# Fitting a helical minibinder to a nucleoid occlusion protein

The site on this nucleoid occlusion protein from Alphaproteobacteria mixes exposed hydrophobic side chains with polar groups and stretches of loop backbone. A binder has to cover the greasy parts without burying a donor or acceptor that it cannot satisfy. The structures here are models, and every effect on binding is a computed estimate that no experiment has checked.

Target sequence: MSKSSSRAASAHTLTERPVASLKPAARNARTHSRKQIRQIAASIERFGFVNPVLVSDAGEIVAGHGRVEAARHLGLERVPTLTLSHLSAADLRAYVLADNKLALNAG

Starting binder, 66 residues in three helices: SEEEEFREFVEEQAKILFKIFLLFNDKEVKELKKQFIEFIKKIPPSEADRKTLERALELVKEKRSQ

The two are predicted to dock like this:
């Protein structure tokens, strides 16, 4: 087994968090229109909430801002989250930029 | 068509999963896949949730093997 048990053994666990506890990133470079949020919500209702919201240890949203807003639109109290406690700030920033380019619908 | 919309949604989910998995090594990815599947079972799962996750994971695997 690897040397660092905090990273290798079970570093990341999916858990539900209250939507109200999630904080938008202070440097969120992208906002979503109301139309986009409704499209996201419709997709979640039809096809499921498959990818967790990525969060920091403090509950700040690293990726998934649109899905969190869609969850609020749907009236969901809790959403699946994945806490990324092992990543550097640079890695998290790079991931946020890549995630902000993804559309919720392929069309 | 709904079948085409589902396929497009699955492809988008696979792109997201691929990017998430790049943050982890292969052993961590294996564990995360198990946790994702277990998590879906805890929420009242629709068949669509399960199909979407499984198909997206298959696409990620194909991409990594090329």

Mutations are always in the binder, and each variant is compared with the working design, the best one so far.

## The central loop and the rim

Leu17Ile + Leu53Tyr changes two leucines that rest on the target's Asn51 and Val50, respectively. Predicted binding is about the same, so the starting binder remains the working design. The variant has no reliable pose, which leaves the fit of either new side chain unknown.

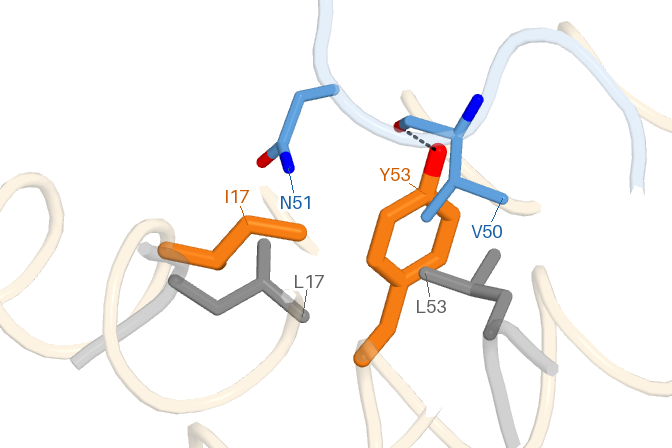
Leu17Ile + Leu53Tyr near target Val50 and Asn51, with old side chains gray, new ones orange and target residues blue. The close-ups each come from a single predicted structure, whose polar contacts are dashed; the discussion ignores those that don't recur across predictions.

Gln13Asn + Glu28Arg shortens a glutamine that hydrogen-bonds to target Asn51, through both backbone and side-chain contacts, and reverses a charge that grazes target Arg7. The pair is predicted to destabilize the complex. Its placement is uncertain, but asparagine may fall short of the glutamine's partner.

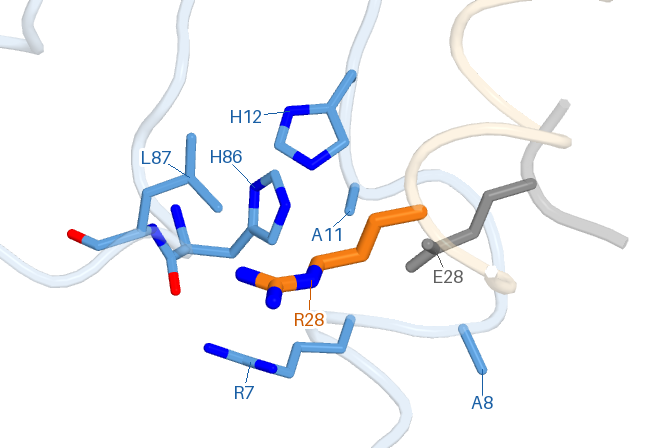
Glu28Arg, overlaid on the earlier pose, near target Arg7, His12 and His86.

Glu12Lys + Glu28Tyr replaces a glutamate with no steady partner and, again, the one beside target Arg7. This variant is predicted to bind worse and finds no dependable pose. Such sparse original contacts do not explain the loss.

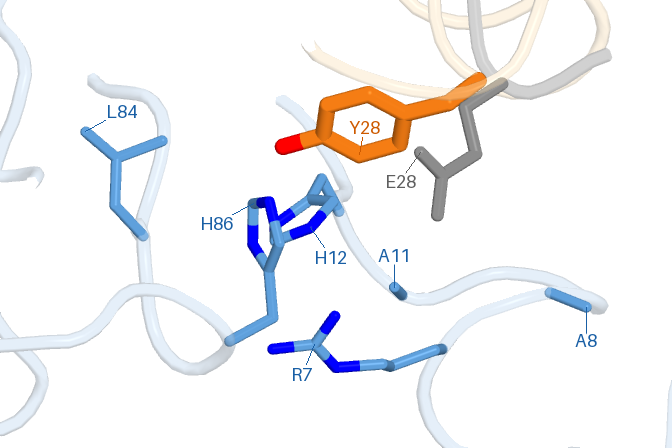
Glu28Tyr, overlaid on the earlier pose, near target Arg7, His12 and Leu84.

## The hydrophobic face

Leu32Trp + Phe36Val redistributes bulk on helix 2, where Leu32 meets target Leu82 and Phe36 covers target Leu14 and Pro52. The result is expected to be a weaker binder. Without a trustworthy pose I can only suggest that tryptophan crowds one spot or valine leaves a gap at the other.

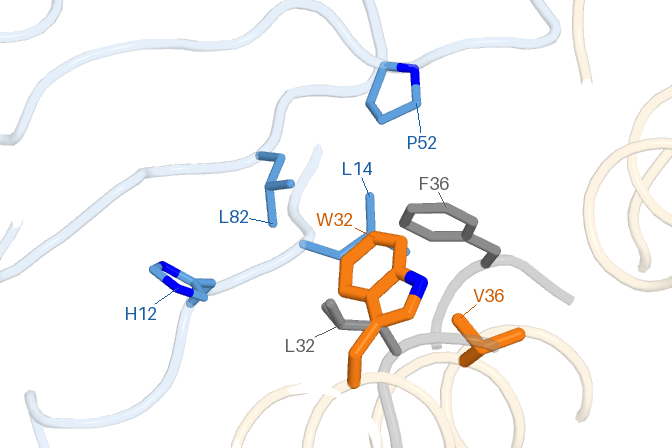
Leu32Trp + Phe36Val among target His12, Leu14, Pro52 and Leu82.

Glu8Trp + Ile20Trp puts one indole at a position with no consistent contact and another where isoleucine sits against target Leu54 and Tyr95. Predicted binding is weaker. The model cannot place this variant securely; position 20 may lack room for so large a ring.

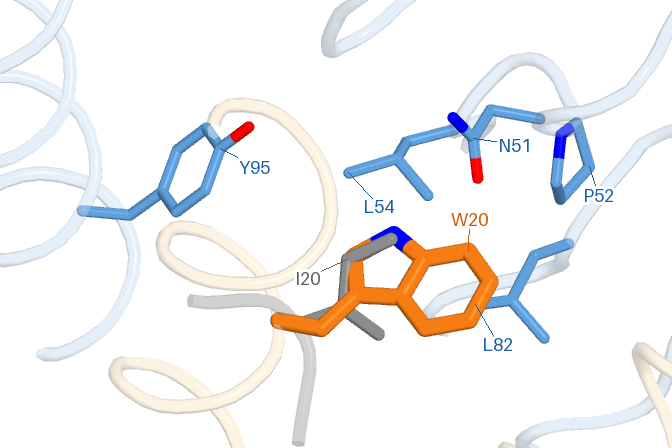
Ile20Trp near target Pro52, Leu54 and Tyr95.

Phe24Tyr + Glu28Ser adds a hydroxyl to the ring lying against target His12, Leu84 and His86, and trims the glutamate near target Arg7. By the model, this variant is less likely to bind. No firm pose emerges, though burying an unpaired hydroxyl would be a plausible cost.

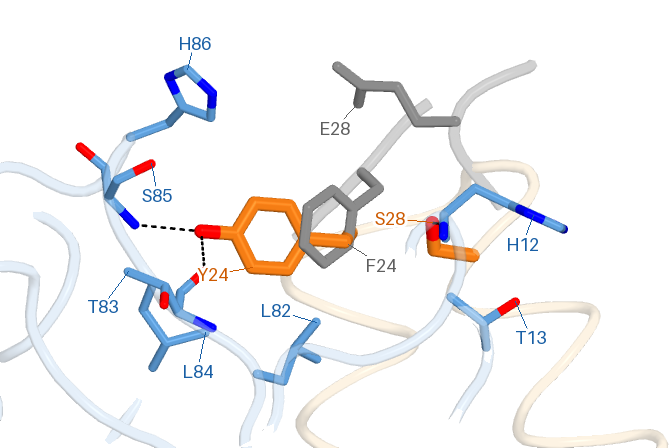
Phe24Tyr + Glu28Ser near target His12, Leu84 and His86.

Phe6Val + Gln35Thr shrinks a ring stacked on target Phe47 and a glutamine that hydrogen-bonds to the backbone of target Leu14. Predicted binding hardly moves, and the working design stands. Val6 only brushes Phe47, while Thr35 packs against Leu14 without the hydrogen bond. Binder Leu17, Phe36 and Asp49 also lose contacts, to target Asn51, Pro52 and Gly48 respectively. The contacts do not show why these losses cost so little.

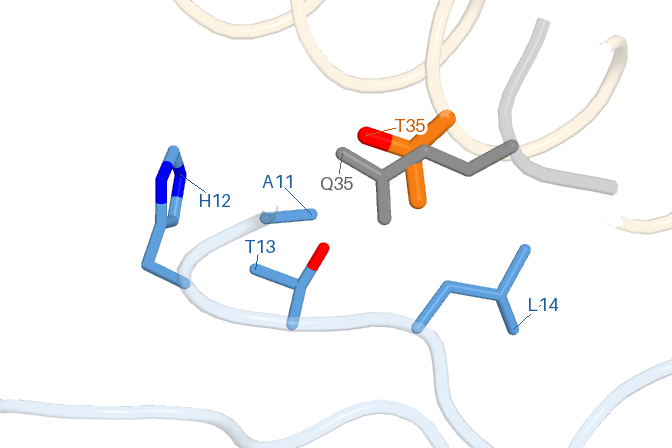
Gln35Thr beside target His12, Thr13 and Leu14.

Leu23Ile + Leu32Ile swaps two leucines for their isomer. Leu23 touches target Leu87 and Tyr95 and makes a backbone hydrogen bond with target His86; Leu32 leans on target Leu82. The change is predicted to destabilize the complex. The pose is unresolved, but branching next to the backbone may spoil the packing even at constant volume.

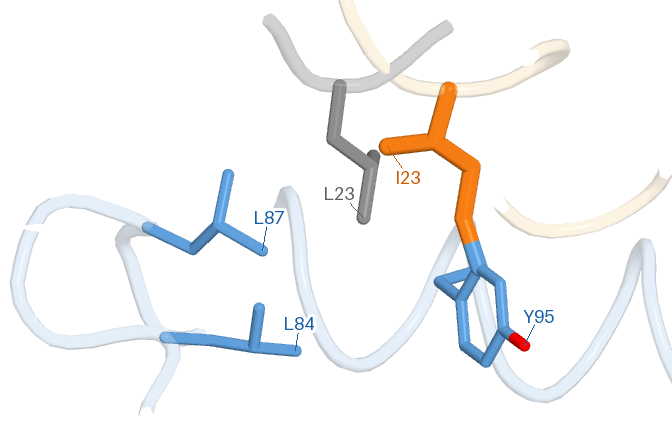
Leu23Ile near target Leu84, Leu87 and Tyr95.

## Along helix 1

Phe9Tyr + Leu17Ile alters the ring against target Ser43 and Phe47 and revisits the leucine on target Asn51. The model rates binding as essentially unchanged, and neither mutation is kept. With no convincing pose, this is only weak evidence that both are tolerated.

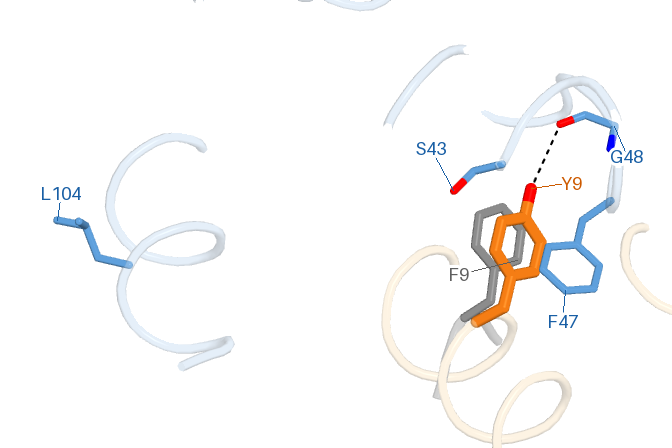
Phe9Tyr near target Ser43, Phe47 and Gly48.

Ile16Tyr + Lys19Leu changes two residues that touch target Leu102. Ile16 also meets target Asn51, and Lys19 lies along target Ala98 and hydrogen-bonds to its backbone. The variant is predicted to bind worse. Its geometry is uncertain, but leucine cannot replace the lysine's amine, and tyrosine may be too bulky.

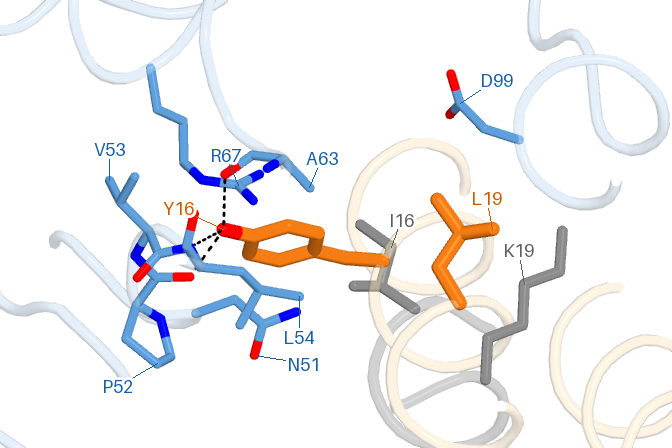
Ile16Tyr + Lys19Leu near target Asn51, Leu54, Arg67 and Asp99.

Glu2Met + Gln13Met replaces the binder's side of a salt bridge to target Arg46 and of the hydrogen bonding to target Asn51. A weaker binder is expected. No reliable pose is available, but methionine offers neither a charge nor an amide, so either loss could be responsible.

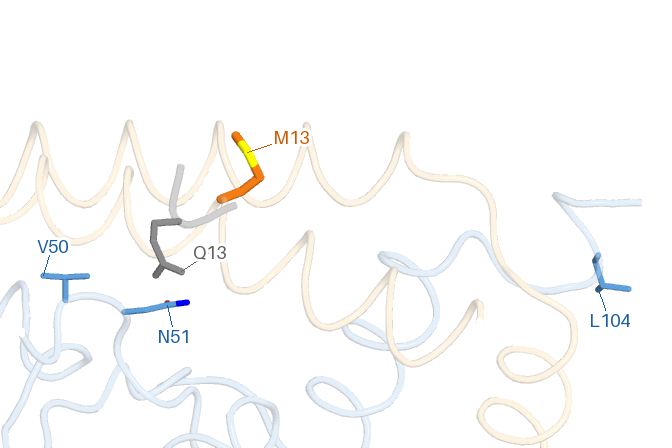
Gln13Met near target Val50, Asn51 and Leu104.

Gln13Leu + Lys15Asn changes the partner of target Asn51 again, along with a lysine that just reaches target Leu102. Predicted binding is weaker, with no settled pose. Asparagine, methionine and leucine at position 13 have now all fared worse, each alongside another mutation, which suggests that both the glutamine's reach and its amide matter.

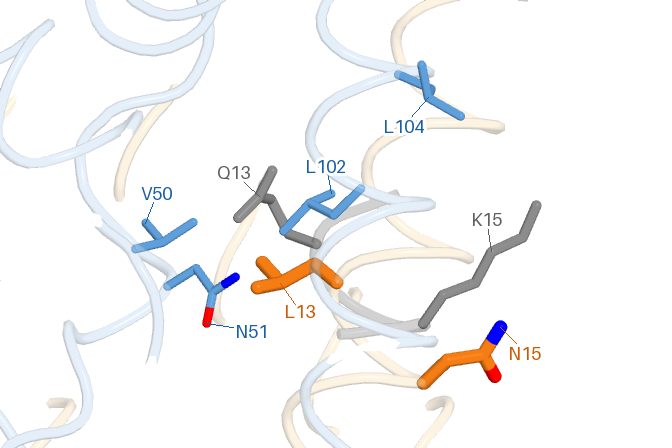
Gln13Leu + Lys15Asn near target Asn51, Leu102 and Leu104.

Glu2Arg + Phe24His reverses the charge paired with target Arg46 and changes the ring against target His12, Leu84 and His86. The model finds this variant less likely to bind and cannot position it confidently. Charge repulsion could contribute, as could histidine being, like tyrosine, more polar than this patch prefers.

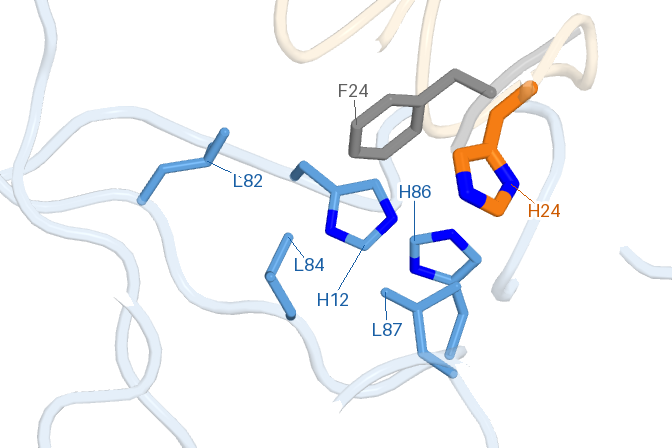
Phe24His, overlaid on the earlier pose, near target His12, Leu84 and His86.

Phe9Met + Ile20Thr replaces the ring on target Ser43 and Phe47 and the isoleucine on target Leu54 and Tyr95. The pair is predicted to stabilize the complex and becomes the working design. Met9 retains the Phe47 contact, while Thr20 stays on Leu54 and hydrogen-bonds to Tyr95. Binder Leu17 trades packing on target Asn51 for a backbone hydrogen bond with it; binder Asp49 loses its bond to target Gly48, and binder Leu53 leaves target Val50. Threonine, with a methyl and a hydroxyl, plausibly suits this tight, mixed spot, though methionine may share the credit.

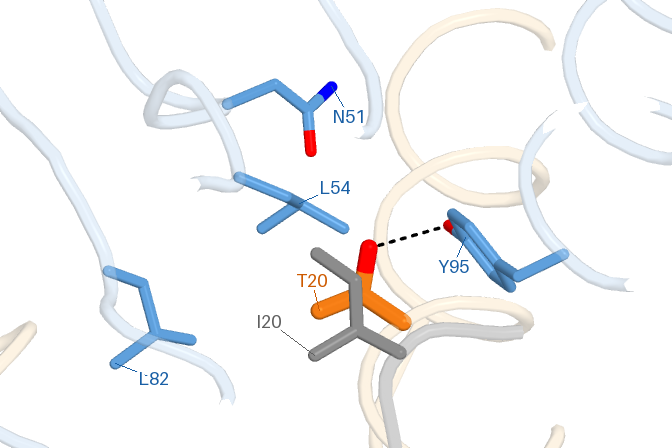
Ile20Thr among target Asn51, Leu54 and Tyr95.

## Helices 2 and 3

With Met9 and Thr20 in place, Gln35Thr + Phe39Leu shortens the glutamine bonded to the backbone of target Leu14 and removes the ring spanning target Leu14, Glu16 and Pro80. It is predicted to bind worse and lacks a dependable pose. Thr35 was tolerated in another context, so I suspect that leucine covers too little of this surface.

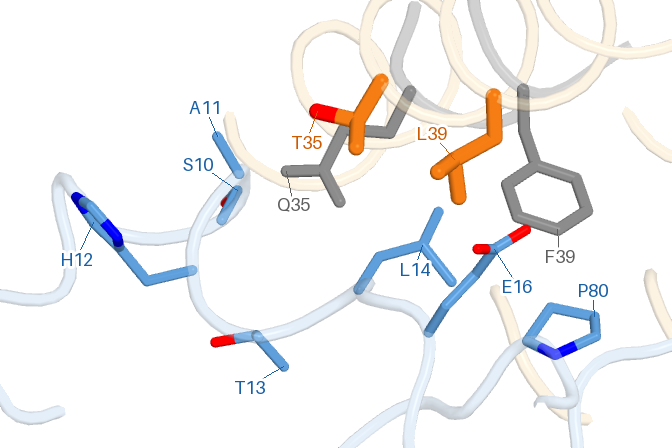
Gln35Thr + Phe39Leu near target Leu14, Glu16 and Pro80.

Phe39Tyr + Asp49Ala adds a hydroxyl to that same ring and trims an aspartate that now rests on target Val50. Predicted binding is much stronger, and both mutations are carried forward. Tyr39 keeps the ring's three contacts and adds a hydrogen bond to the backbone of target Phe49, while Ala49 only grazes target Phe47 and Val50. Binder Gln35 picks up target Thr13, and binder Leu23 lets go of target Leu87. The new bond is an attractive explanation, but removing a carboxylate from hydrophobic surroundings could also help, and the two are never tested apart.

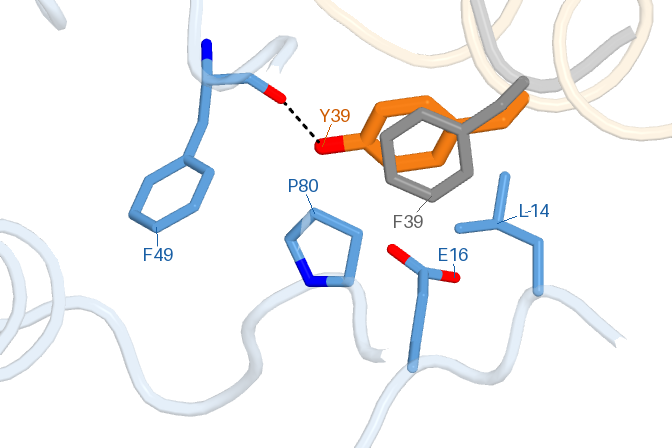
Phe39Tyr among target Leu14, Glu16, Phe49 and Pro80.

## What the site asks of a binder

The best design overall carries Phe9Met + Ile20Thr + Phe39Tyr + Asp49Ala. It is predicted to bind far better than the starting binder, and its interface is modeled with confidence.

Final sequence: SEEEEFREMVEEQAKILFKTFLLFNDKEVKELKKQFIEYIKKIPPSEAARKTLERALELVKEKRSQ

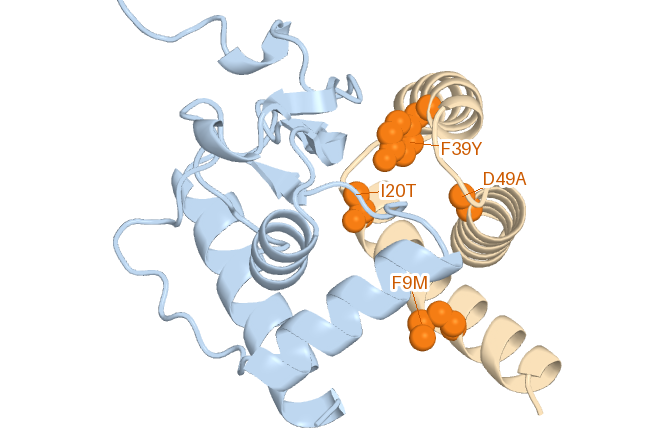
The final complex, with the target pale blue, the binder pale orange and side chains that differ from the start as orange spheres.

The predictions favor a hydrophobic core of well-fitted shapes: binder Leu23 on target Leu84 and Tyr95, Phe24 and Leu32 around target His12 and Leu82, and Phe36 on target Leu14 and Pro52. Binder Phe6 and Met9 cover target Phe47, where side-chain identity seems less critical.

They favor polar groups where a partner is within reach, notably binder Gln13 at target Asn51 and Tyr39 at the backbone of target Phe49. Small residues appear to suit binder positions 20 and 49, although the hydrogen bond from Thr20 to target Tyr95 does not persist in the final model.

The models argue against bulk at binder positions 16, 20 and 32, polar rings at 24, smaller aliphatic residues at 36 and 39, and replacing Gln13. Variants that change binder Glu2 or Glu28 also fare worse in the predictions. Because every mutation comes paired with another, each of these preferences remains an inference.